User: A helix tyrosine, ringed by nanobody side chains, marks this site on a bacterial acylphosphatase.

Target: MSPDKVAAHIIISGVVQGVGFRYFVYRKAGEYNLKGYVRNLYNEDVEIEVEGDKGMILDFIKDLKIGPRSAHVTGVNIEWKEFENSYPDFQIKF

Starting nanobody: EVQLVESGGGLVQPGGSLRLSCAASGFIGIILEMSWVRQAPGKGLEWVATITIINGRTDYVDSVKGRFTISRDNAKKSLYLQMNSLRAEDTAVYYCAAFVSDLTPGRIRFDYRGQGTLVTVSS

In silico complex, binder last:
Amino acid sequence: MSPDKVAAHIIISGVVQGVGFRYFVYRKAGEYNLKGYVRNLYNEDVEIEVEGDKGMILDFIKDLKIGPRSAHVTGVNIEWKEFENSYPDFQIKF
Amino acid sequence: EVQLVESGGGLVQPGGSLRLSCAASGFIGIILEMSWVRQAPGKGLEWVATITIINGRTDYVDSVKGRFTISRDNAKKSLYLQMNSLRAEDTAVYYCAAFVSDLTPGRIRFDYRGQGTLVTVSS
Repeated sequence: MSPDKVAAHIIISGVVQGVGFRYFVYRKAGEYNLKGYVRNLYNEDVEIEVEGDKGMILDFIKDLKIGPRSAHVTGVNIEWKEFENSYPDFQIKF
Repeated sequence: EVQLVESGGGLVQPGGSLRLSCAASGFIGIILEMSWVRQAPGKGLEWVATITIINGRTDYVDSVKGRFTISRDNAKKSLYLQMNSLRAEDTAVYYCAAFVSDLTPGRIRFDYRGQGTLVTVSS
């Protein structure tokens, strides 16, 4: 059974900056073997791009909705995209 | 004016130690996170370590975990990186970075980065 590879552009809203969210995302992406990036946006949101197995991305999104203990996620916006093998690893962007 | 000034870099043999310091001043706003990032010759920026100010949590890239320790003196707004068991691949310019929320109603947030301090690990 071949894995379905996809990509997603995800915007996380809530109390999600300055609470360890980016490092939580970094660890979760590693757990699900996902590539991409996470960064803080100037408007207090967190931006994530991921690519990899669709089932793993769906599980990743479930964890994002929970977040780390100090965070309060109030919104998750997902734009699904074609897999283009754009990322060699998962990075935190500054 | 916002300033981040790194110090403590230098030449060290493999297996050696260095302690980097970063003095932060001139911030108008709230520092939310402080980080070390590095740039090896011919490479892009690599995140090394972060301390989250609200809860003091530290996080490290896997390649330095167990060898590097990030810490902060809250009273002085100083950031430190204790680097032990240094390896040739740790050679880089090390930058201090701060993620800051301003005091405006929009709460605009920025990453600020210093000028860097060179660490060379070589026999």

How do they meet?

Advisor: That tyrosine, target Y23, touches the nanobody's E33, W47 and T50, numbering sequentially along each chain. All structures and binding changes here are computed, with none measured. Each design edits the best nanobody so far, called the reference.

User: What do T52A in CDR2 and F99H in CDR3 do?

Advisor: T52 grazes the target loop G18 to G20, and F99 rests against target Q17 and N40. Predicted binding is essentially unchanged, so neither edit is kept. A52 has no lasting contact, while H99 hydrogen-bonds to both of phenylalanine's partners without an evident net gain.

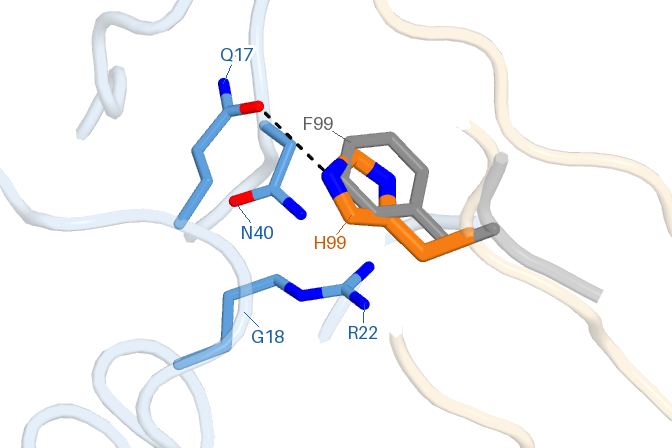
F99H is shown with target Q17, G18, R22 and N40, the old side chain gray, the new orange and the target blue. Throughout, dashed lines are the polar contacts of just the one model drawn; the discussion ignores those that don't recur across predictions.

User: And F99N alone?

Advisor: This removes the ring lying against target Q17 and N40. Predicted affinity stays about level, and the reference stands. N99 hydrogen-bonds to Q17, which may offset the lost packing.

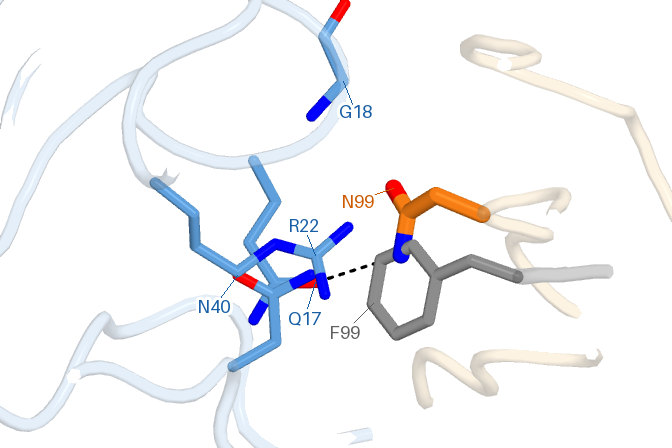
F99N is shown with target Q17, G18, R22 and N40.

User: What about T50N in CDR2?

Advisor: T50 sits against target Y23. Predicted binding is improved, and this design becomes the reference. N50 keeps the contact and adds a hydrogen bond to Y23, so its longer polar side chain may suit the tyrosine. Nanobody L32 and I108 also gain contacts, but those appear with F99N too.

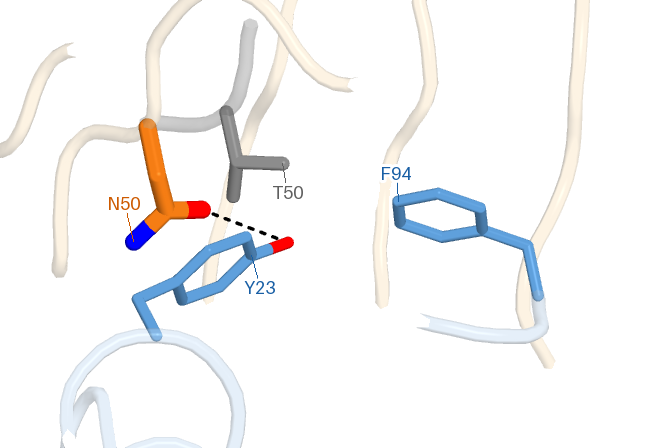
T50N is shown with target Y23 and F94.

User: Suppose S35L, N50T and R109Y come together.

Advisor: S35 in CDR1 and N50 both hydrogen-bond to target Y23. R109 in CDR3 hydrogen-bonds to target Q17 and forms a salt bridge with target E44. Predicted affinity is far lower, and the edits are dropped. The nanobody cannot be placed reliably on the target, so contacts cannot explain the loss.

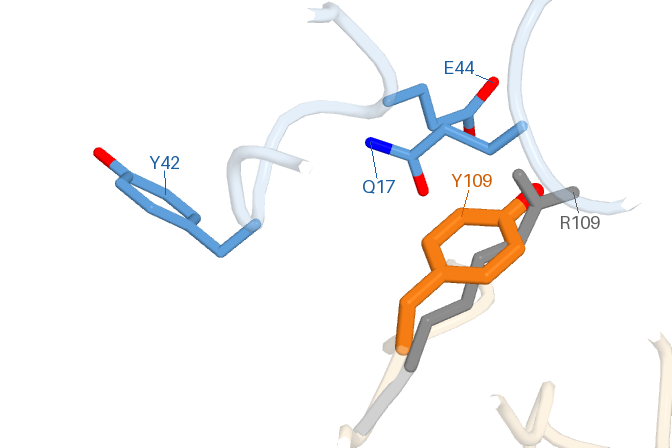
R109Y is shown with target Q17, Y42 and E44.

User: How do T52I, R57E and R107I fare?

Advisor: In CDR2, T52 now leans on target V19 and R57 skims target P68 and R69, while R107 in CDR3 just reaches target E44. The combination is predicted to strengthen binding, and all three edits carry forward. E57 forms a salt bridge with R69 and a hydrogen bond with target S70, I52 stays against V19, and I107 has no stable partner. N50 loses its hydrogen bond to target Y23. Placing an acid beside R69 plausibly helps, though no edit is isolated.

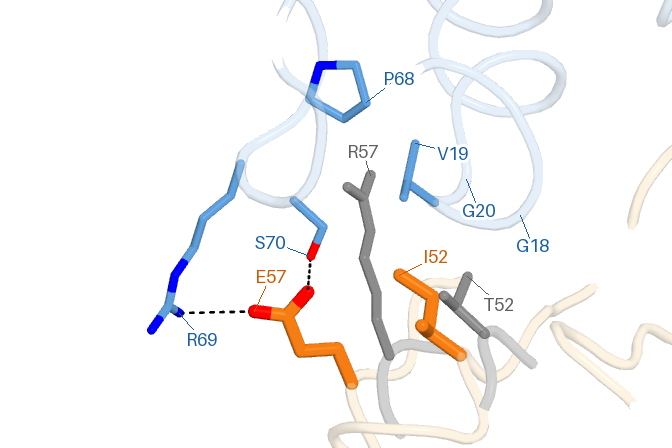
T52I and R57E are shown with target G18, V19, G20, P68, R69 and S70.

User: What follows from S101K and R109T in CDR3?

Advisor: S101 has no regular contact, whereas R109 engages target Q17 and E44. Predicted binding is reduced, so the reference stays. K101 finds no steady partner and T109 only brushes Q17. Threonine is short and uncharged, making the loss of arginine's contacts the likely cause.

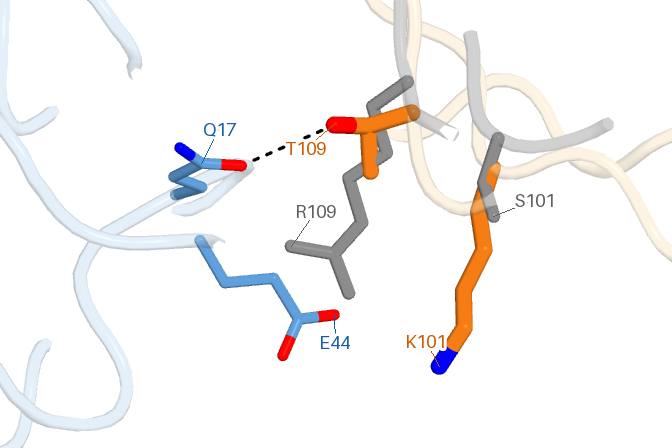
R109T and S101K are shown with target Q17 and E44.

User: And I52V with E57R?

Advisor: I52 lies against target V19, and E57 pairs with target R69 and S70. This design has lower predicted affinity and is set aside. V52 still meets V19, but R57 puts a positive charge beside R69, and nanobody E33 loses its salt bridge to target R22. Repulsion is a reasonable explanation, although the smaller valine may contribute.

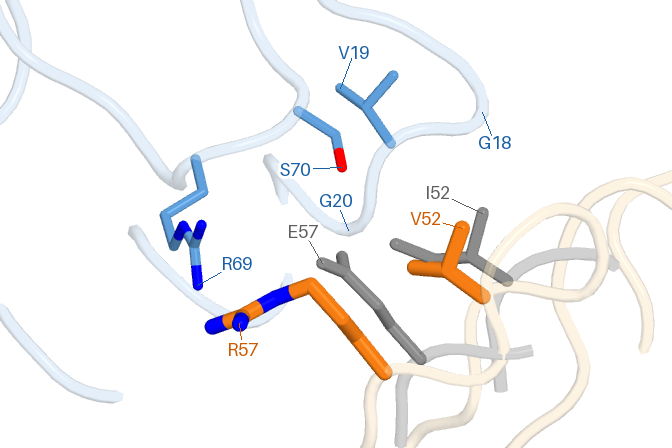
I52V and E57R are shown with target G18, V19, G20, R69 and S70.

User: What about E57R, I107R and R109Y?

Advisor: E57 and R109 hold salt bridges to target R69 and E44 respectively, and I107 has no settled contact. Predicted binding is greatly reduced, and nothing is kept. R57 crowds the like-charged R69, R107 hardly reaches E44, and Y109 touches and hydrogen-bonds to E44 without offering a charge. Losing both charge pairs probably explains the size of the drop.

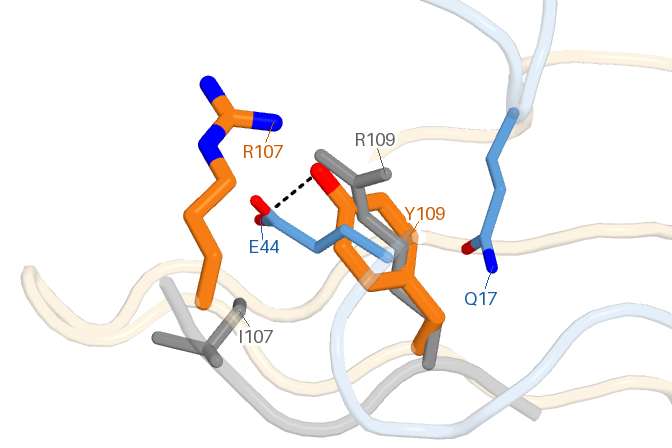
R109Y and I107R are shown with target Q17 and E44.

User: What does R109T do by itself?

Advisor: R109 links target Q17 and E44. Replacing it is predicted to weaken binding, so arginine stays. T109 merely grazes target Q17 and Y42. This edit produces a loss without S101K, suggesting that the position needs reach and positive charge.

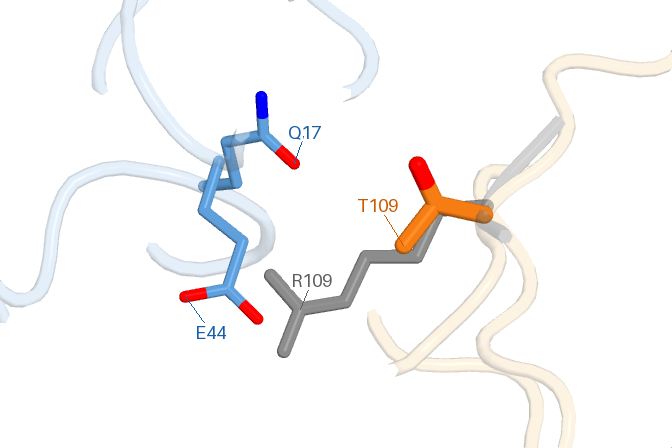
R109T is shown with target Q17 and E44.

User: How about E57R with F110P in CDR3?

Advisor: E57 engages target R69 and S70, while F110 has no persistent contact. Predicted affinity is lower, leaving the reference in place. R57 again faces R69, P110 skims target F94, and nanobody R109 loses its salt bridge to target E44. Repulsion may be responsible, or proline may distort the loop next to R109.

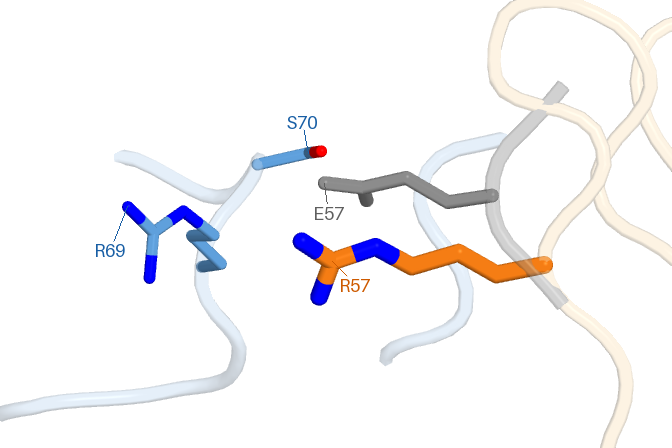
E57R is shown with target R69 and S70.

User: And I54F in CDR2 with F110K?

Advisor: Neither I54 nor F110 touches the target consistently. Predicted binding is improved, making this design the reference. F54 only brushes target S70 and K110 has no steady partner, so the contacts do not explain the gain, and neither edit can take the credit alone.

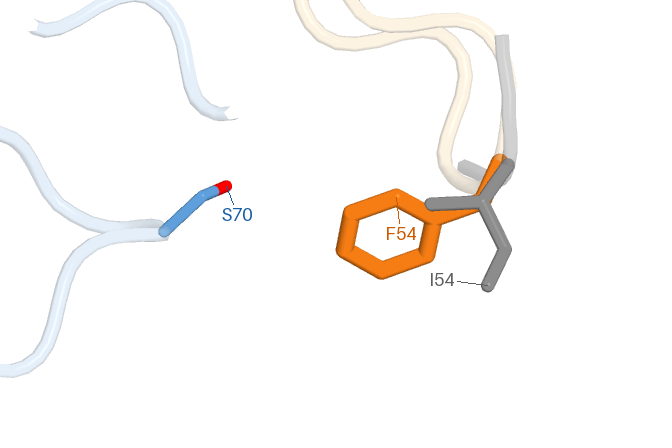
I54F is shown with target S70.

User: What happens with F99L and R109T?

Advisor: F99 now rests against target Q17, G18 and N40, and R109 still holds target Q17 and E44. The pair is predicted to weaken binding and is dropped. L99 keeps only the Q17 contact, while T109 hydrogen-bonds to Q17 but cannot form the salt bridge. Either loss could matter.

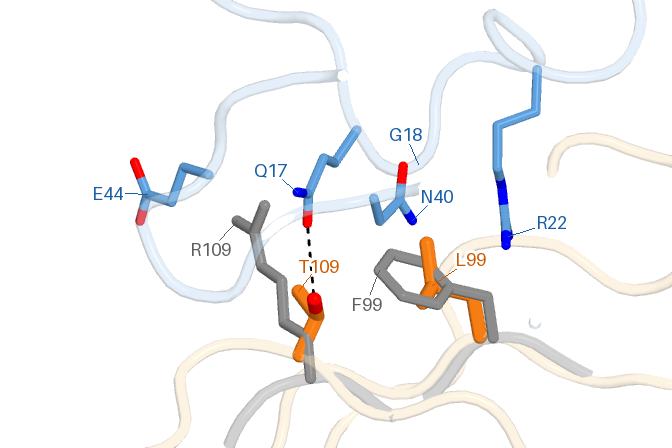
F99L and R109T are shown with target Q17, G18, R22, N40 and E44.

User: What of N50T, I52V and F99L?

Advisor: N50 meets target Y23, I52 meets target V19, and F99 covers target Q17, G18 and N40. Predicted affinity is lower, and the reference holds. T50 and V52 keep their partners, but L99 only skims target G18, R22 and N40. Nanobody framework residues W47, Y60 and D62 also lose contacts with target R27, despite gains elsewhere. Three smaller side chains may together shift the fit.

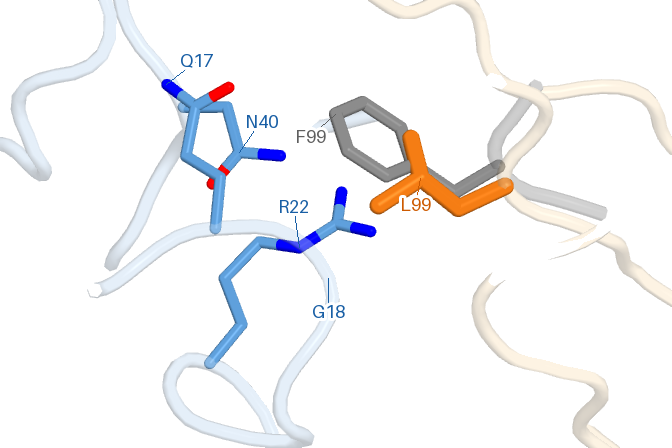
F99L is shown with target Q17, G18, R22 and N40.

User: And I108T with R109T in CDR3?

Advisor: I108 has no stable contact, and its neighbour R109 pairs with target Q17 and E44. Predicted binding is reduced, so neither edit carries forward. T108 stays unengaged and T109 scarcely reaches Q17, which again points to the missing arginine contacts.

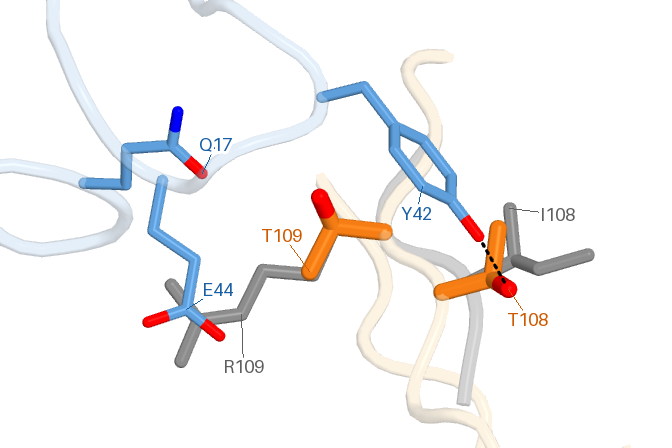
R109T and I108T are shown with target Q17, Y42 and E44.

User: How does R109T alone affect this reference?

Advisor: R109 supplies a hydrogen bond to target Q17 and a salt bridge to target E44. Predicted affinity is lower, and arginine is retained. Here T109 preserves the hydrogen bond, so the salt bridge appears to be the important difference.

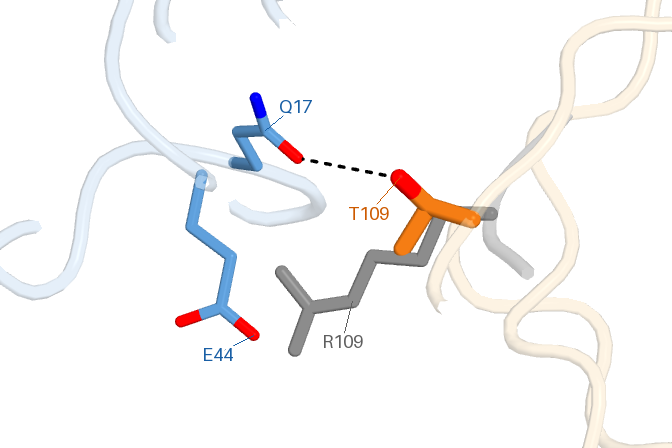
R109T is shown with target Q17 and E44.

User: And I108T alone?

Advisor: I108 makes no lasting contact with the target. Predicted binding is about the same, and the reference stays. T108 just grazes target E44. The position seems to tolerate threonine, implying that R109T drives the loss when the two are combined.

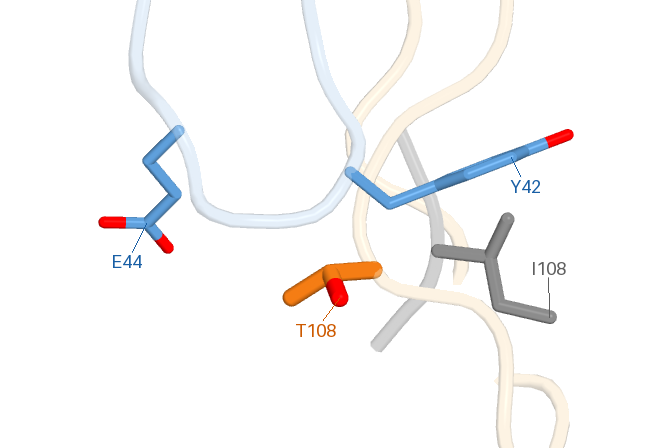
I108T is shown with target Y42 and E44.

User: Which design is best overall?

Advisor: It is the current reference, carrying T50N, T52I, I54F, R57E, R107I and F110K. Its predicted binding is greatly improved over the start, and its interface is modelled with confidence.

Final nanobody: EVQLVESGGGLVQPGGSLRLSCAASGFIGIILEMSWVRQAPGKGLEWVANIIIFNGETDYVDSVKGRFTISRDNAKKSLYLQMNSLRAEDTAVYYCAAFVSDLTPGIIRKDYRGQGTLVTVSS

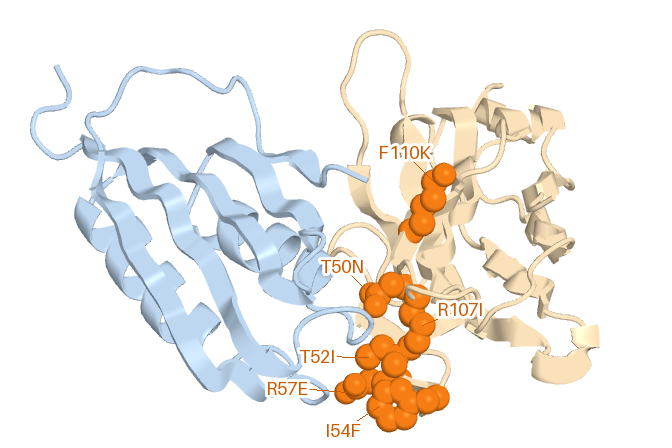
The whole final complex is shown with the target pale blue, the nanobody pale orange and side chains that differ from the start as orange spheres.

User: What does this target want from a binder?

Advisor: The predictions favor complementary charges. The clearest case is a long, positive arginine at nanobody position 109, reaching target E44 and Q17. They also favor an acid at 57, facing target R69 and S70, although that position only changes alongside others.

Around target Y23, asparagine is preferred to threonine at 50, though its hydrogen bond does not persist. Hydrophobic I52 sits against target V19. Position 99 accepts phenylalanine, histidine or asparagine in the starting nanobody, while leucine appears only in combinations with lower predicted affinity. F54 and K110 are favored as a pair, for unclear reasons.

Unedited nanobody residues supply much of the remaining modelled interface. Acidic E33 and D111 pair with target R22, and D59 and D62 with target R27. Aromatic W47 lies against target Y23, Y26 and I92, and nonpolar V37 and L45 against target F94.

The predictions argue against threonine or tyrosine at 109, against arginine at 57, and especially against giving up both salt bridges at once.